# Variants of an antibody Fv against a Leptospira cold-shock protein

The target is a cold-shock protein from Leptospira: METYKHTLTGNVRKYIPWNRDTNRGGYGFITGNDGIEYFFNAKYSFLPETEIKEGKEVKFSLRKGFDKKRGEFVLQATKVSKP

The starting binder, with heavy (HC) and light (LC) chains each numbered sequentially: VH: QVQLVQSGAEVKKPGSSVKVSCKASGYTDLYYYISWVRQAPGQGLEYLGYIIPDYDYPNYNEKFKGRVTITADKSTSTAYMELSSLRSEDTAVYYCARTEVDPKKNTQSEVWGQGTMVTVSS VL: DVVMTQSPLSLPVTLGQPASISCRSSQSLLLSNGQTFLNWFQQRPGQSPRRLIYKVSNRDSGVPDRFSGSGSGTDFTLKISRVEAEDVGVYYCMQLRQNKYTFGQGTKLEIK

All structures and outcomes described here are computed predictions, and none has been measured.

(1) The first variant changes HC tyrosine 31 to asparagine, HC glutamine 108 to histidine and LC asparagine 99 to histidine. HC Tyr31 lies against target His6, Leu8, Asp34 and Leu62 and hydrogen-bonds to Asp34 and Tyr38, while the other two bond to the target backbone at Asn33 and Glu37, respectively. The variant shows poorer predicted binding and has no reliable pose. Losing the well-embedded ring is a plausible cause, but the changes cannot be separated.

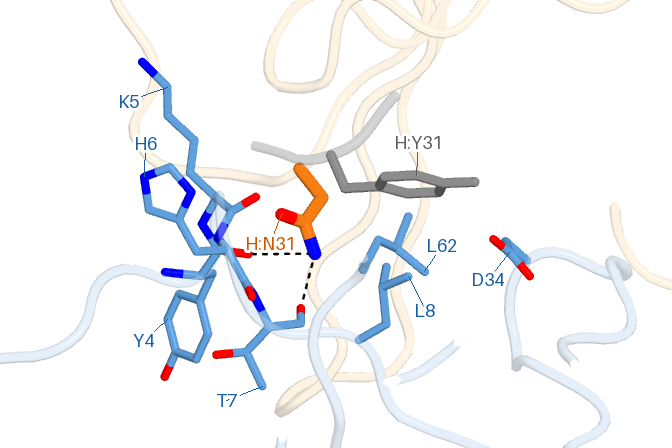
HC tyrosine 31 to asparagine, with the old side chain gray, the new one orange, and target residues including His6, Leu8 and Asp34 blue. In every panel, a dashed line is a polar contact in that particular model; a bond that most other predictions lack is treated as absent in the text.

(2) HC asparagine 106 to aspartate is paired with LC serine 32 to threonine. The original residues hydrogen-bond to target Asn33 and the backbone of target Arg13, respectively. In the model, this variant looks neither better nor worse. HC Asp106 keeps its bond, whereas LC Thr32 only grazes the target. A new bond from LC Asn33 to target Asn11 may compensate.

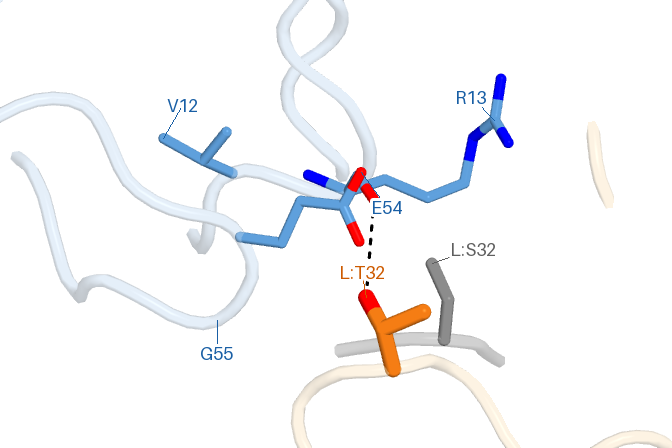
LC serine 32 to threonine beside target Val12, Arg13, Glu54 and Gly55.

(3) Three HC changes come together: leucine 30 to tyrosine, tyrosine 50 to alanine and tyrosine 57 to methionine. Leu30 brushes target His6, Tyr50 rests on target Ile36, and Tyr57 covers target Val74 and Leu75. The combination decreases predicted affinity and leaves the binder's placement uncertain. Removing two rings from hydrophobic patches may be responsible.

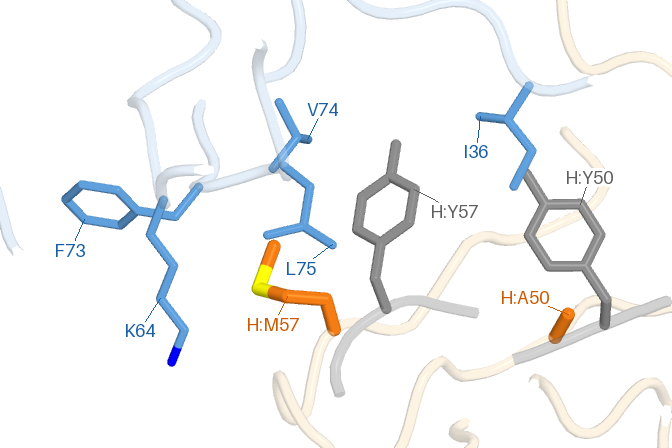
HC tyrosine 57 to methionine and tyrosine 50 to alanine near target Ile36, Val74 and Leu75.

(4) HC aspartate 29 to phenylalanine replaces a residue whose backbone hydrogen-bonds to target His6. Engagement with the target is predicted to weaken, and no dependable pose emerges. A backbone bond need not depend on the side chain, so the contacts do not explain the loss.

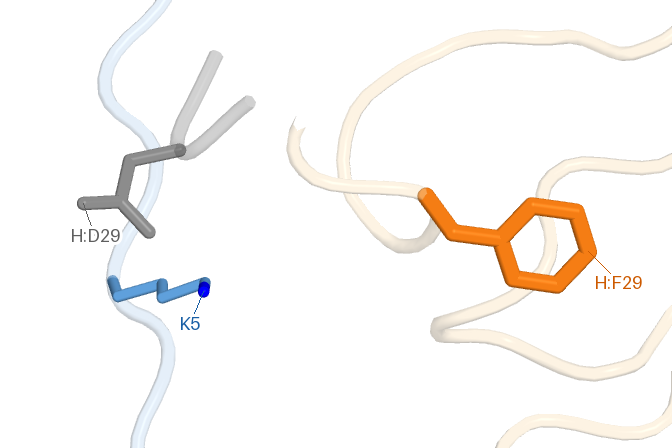
HC aspartate 29 to phenylalanine, overlaid on the parent pose near target Lys5.

(5) LC leucine 96 to histidine alters a side chain resting on target Gly35. The variant shows essentially unchanged predicted binding. Histidine lies against the same glycine, which suggests that this exposed stretch of backbone accepts either an aliphatic group or a polar ring.

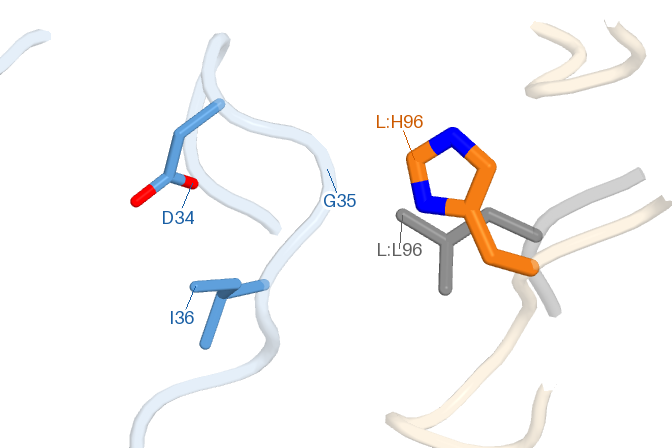
LC leucine 96 to histidine beside target Asp34, Gly35 and Ile36.

(6) HC tyrosine 33 to proline removes an aromatic ring that contacts target Ile36. In the prediction, this looks like a large step backward, and the complex cannot be placed with confidence. Proline probably sacrifices the hydrophobic contact, and its constrained backbone may also distort the loop carrying HC Tyr31.

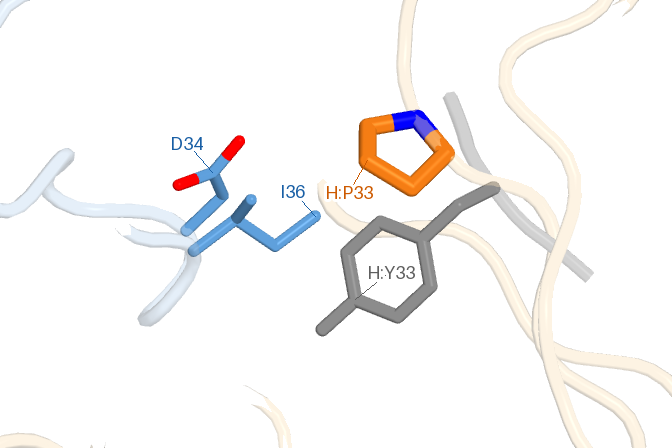
HC tyrosine 33 to proline beside target Asp34 and Ile36.

(7) LC leucine 31 to phenylalanine enlarges a residue that sits against target Thr31. The change does not appreciably alter predicted affinity. Phenylalanine keeps that contact, and LC Asn33 gains a hydrogen bond to target Asn11. Leucine apparently already covers what little nonpolar surface the threonine offers.

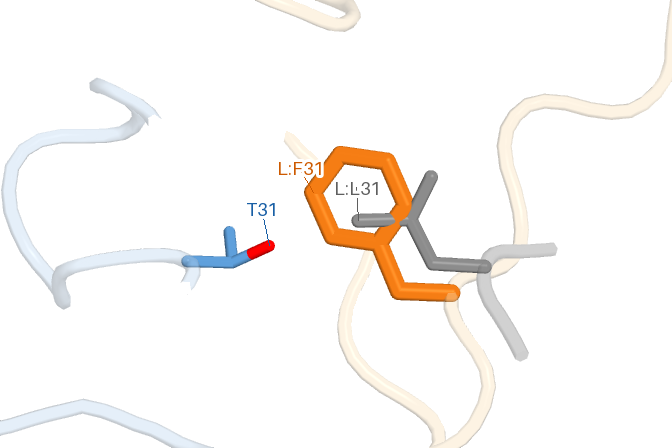
LC leucine 31 to phenylalanine beside target Thr31.

(8) The parent sequence, still the starting one, receives HC tyrosine 55 to phenylalanine, HC asparagine 106 to aspartate and LC glutamine 35 to lysine. HC Tyr55 contacts target His6, Leu62 and Leu75, with a backbone bond to Lys64. HC Asn106 bonds to target Asn33, and LC Gln35 to target Asn11. Predicted engagement strengthens greatly, and this variant becomes the parent sequence. HC Phe55 keeps the backbone bond and nestles among target Tyr4, Leu62, Lys64 and Leu75, while HC Asp54 shifts its hydrogen bond from target His6 to Tyr4. LC Lys35 bonds to both target Asn11 and Asn33, the latter now only brushed by HC Asp106. A fully nonpolar ring may suit the leucine patch, and a long amine the two amides, although no change is isolated.

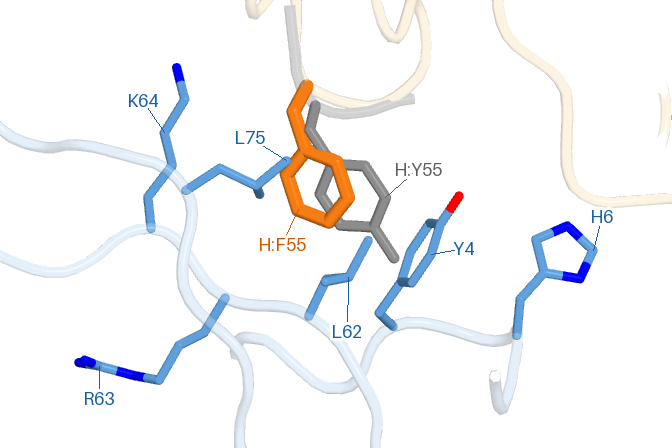
HC tyrosine 55 to phenylalanine among target Tyr4, His6, Leu62, Lys64 and Leu75.

(9) HC aspartate 29 to phenylalanine is applied to the new parent sequence, in which the aspartate only skims target His6. The variant shows much poorer predicted binding, with no trustworthy pose. So faint a contact cannot explain this. In both backgrounds, a small charged residue may support the loop better than a bulky hydrophobic one.

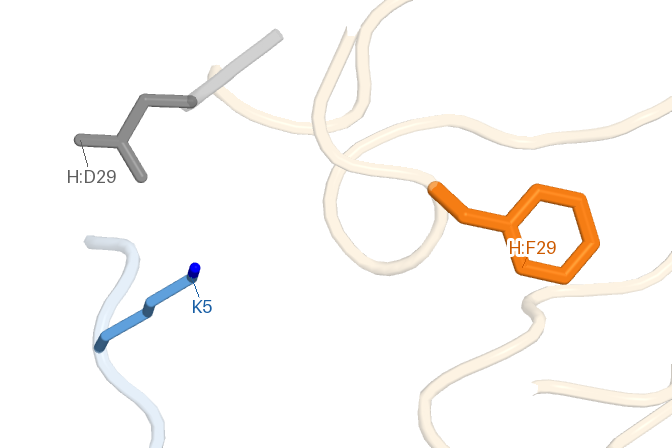
HC aspartate 29 to phenylalanine, superposed on the parent pose beside target Lys5.

(10) This variant combines HC leucine 30 to isoleucine, LC phenylalanine 37 to isoleucine and LC leucine 96 to isoleucine. LC Phe37 spans target Thr31, Asn33 and Gly35, whereas both leucines make only glancing contact. The computed result looks like a major setback, and the binding geometry is unresolved. Loss of the flat ring over the target loop is a likely contributor, though it is not tested alone.

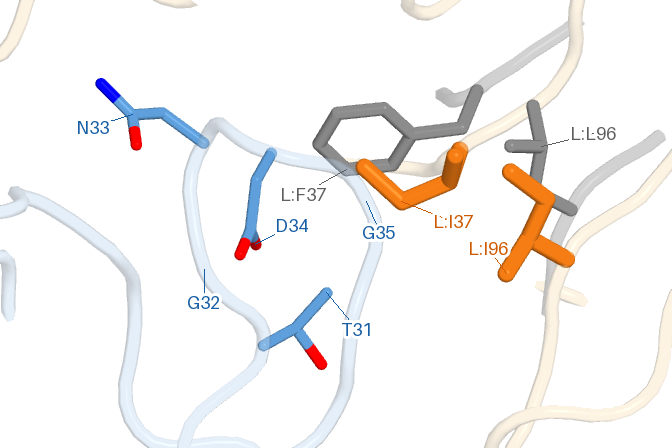
LC phenylalanine 37 to isoleucine and leucine 96 to isoleucine along target Thr31 to Gly35.

(11) LC asparagine 99 to phenylalanine accompanies LC tyrosine 101 to tryptophan. The asparagine touches target Glu37 and bonds to its backbone, while the tyrosine scarcely reaches target Ile36. The pair sharply decreases predicted affinity and yields no reliable structure. Phenylalanine's side chain cannot form that bond, and two larger residues may crowd the site.

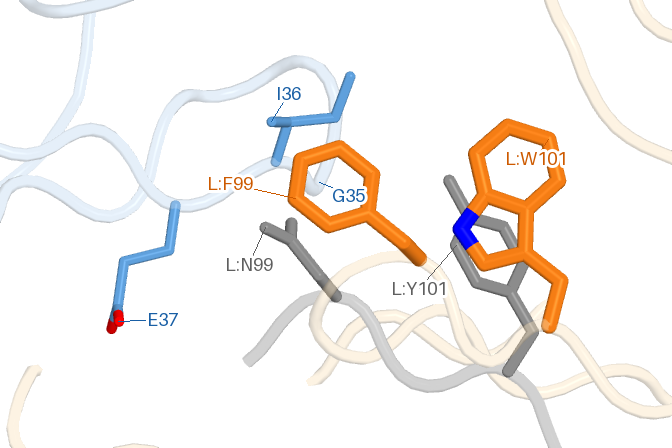
LC asparagine 99 to phenylalanine and tyrosine 101 to tryptophan near target Gly35, Ile36 and Glu37.

(12) HC threonine 28 to serine is combined with HC valine 101 to phenylalanine. The threonine has no persistent target contact, and the valine touches target Asp34. Engagement is predicted to strengthen, and both changes enter the parent sequence. HC Phe101 reaches across target Leu8, Asn33 and Asp34, while HC Ser28 merely grazes target Lys5. The ring's broader coverage may explain the gain, but a contribution from serine cannot be excluded.

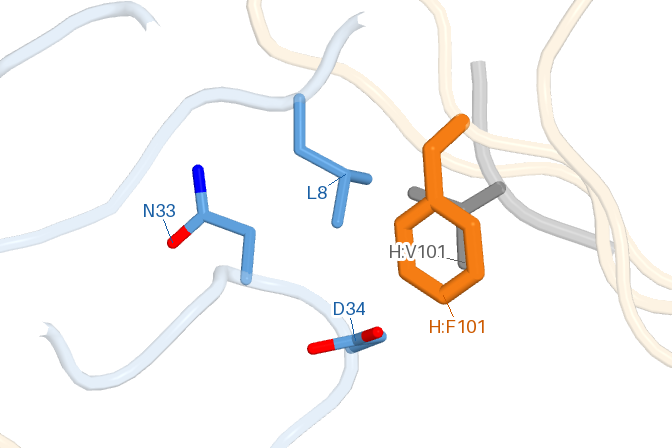
HC valine 101 to phenylalanine beside target Leu8, Asn33 and Asp34.

(13) HC tyrosine 50 to isoleucine shortens a side chain lying on target Ile36. The variant shows about the same predicted binding and is not carried forward. Isoleucine hardly reaches that residue, which suggests that close contact from this position is dispensable.

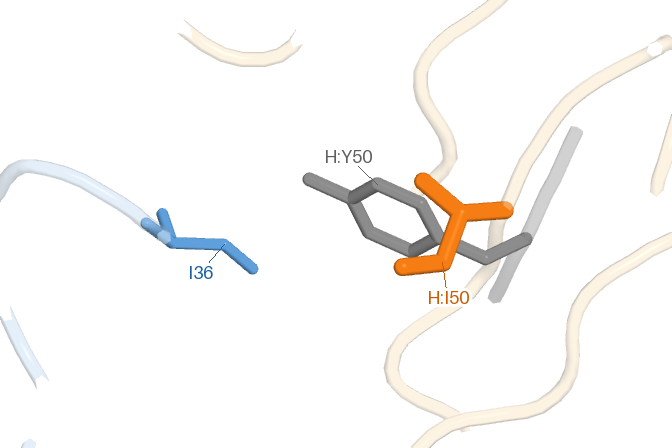
HC tyrosine 50 to isoleucine beside target Ile36.

(14) HC glutamine 108 to serine replaces a hydrogen-bond partner of the target Asn33 backbone. As modelled, the variant looks far worse than the parent sequence. Serine makes no lasting contact, probably because it is too short to span the gap. Although contacts also shift elsewhere, this single change points to the importance of the glutamine's reach.

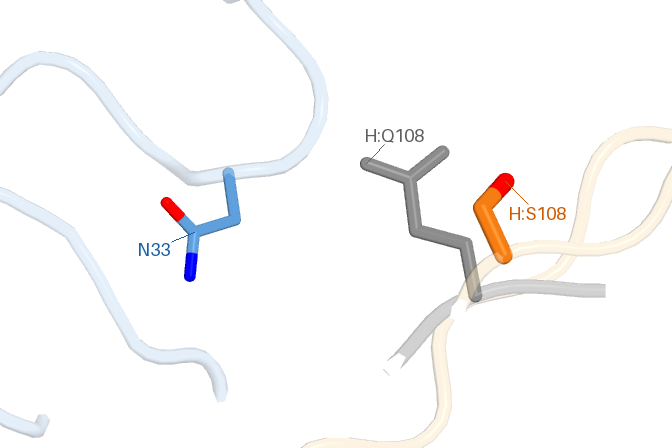
HC glutamine 108 to serine beside target Asn33.

(15) LC asparagine 33 to glycine removes a side chain that lies against target Val12 and Arg13 and bonds to target Thr31 and the Asn11 backbone. The change increases predicted affinity and is retained. Glycine makes only faint contact, but LC Ser32 now rests on target Arg13, LC Lys35 bonds to target Asn11, and HC Tyr33 meets target Ile36. A smaller, more flexible residue may let its neighbours settle more closely.

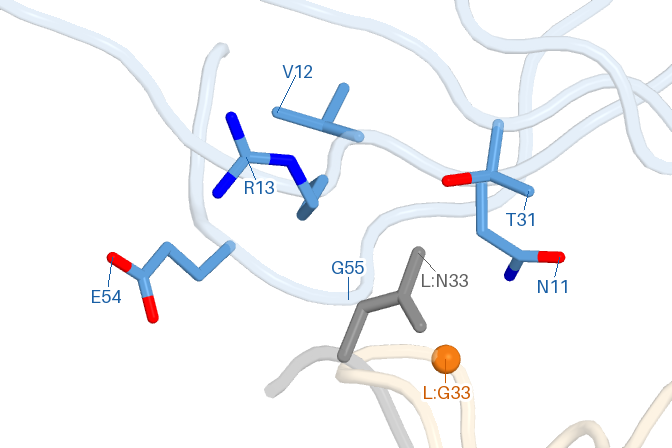
LC asparagine 33 to glycine near target Asn11, Val12, Arg13 and Thr31.

The best design is variant 15, which carries HC Ser28, Phe55, Phe101 and Asp106 with LC Gly33 and Lys35. Its interface is confidently modelled, and it is predicted to bind far better than the start.

Its sequence is: VH: QVQLVQSGAEVKKPGSSVKVSCKASGYSDLYYYISWVRQAPGQGLEYLGYIIPDFDYPNYNEKFKGRVTITADKSTSTAYMELSSLRSEDTAVYYCARTEFDPKKDTQSEVWGQGTMVTVSS VL: DVVMTQSPLSLPVTLGQPASISCRSSQSLLLSGGKTFLNWFQQRPGQSPRRLIYKVSNRDSGVPDRFSGSGSGTDFTLKISRVEAEDVGVYYCMQLRQNKYTFGQGTKLEIK

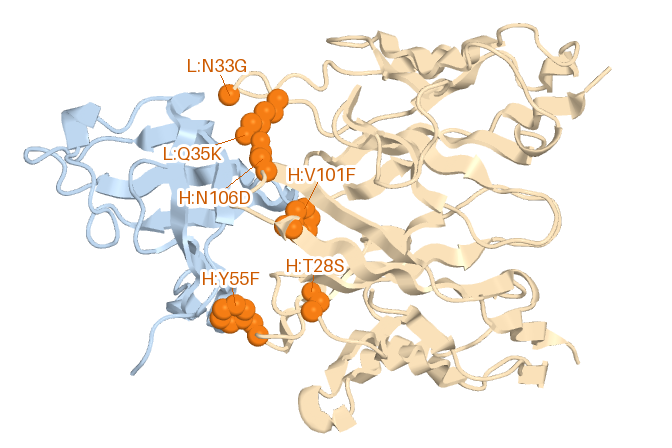
The final complex, with the target pale blue, the binder pale orange and side chains that differ from the start as orange spheres.

The predictions favor aromatic coverage of two target regions. Around the target's Asn33–Ile36 segment, this comes from HC Tyr31, Tyr33 and Phe101 and LC Phe37. On the hydrophobic patch of target Leu62, Val74 and Leu75, it comes from HC Phe55 and Tyr57. They also favor long polar side chains, with HC Gln108 reaching the target Asn33 backbone and LC Lys35 bridging target Asn11 and Asn33, alongside a minimal residue at LC position 33. Single changes support HC Tyr33, HC Gln108 and LC Gly33, while the other assignments rest on contacts and combined changes.

HC position 50 and LC positions 31 and 96 tolerate the substitutions tried alone. The predictions disfavor phenylalanine in place of HC Asp29, proline at HC position 33 and a short side chain at HC position 108. Less certainly, they argue against removing the rings of HC Tyr31 and LC Phe37, or enlarging LC positions 99 and 101 together.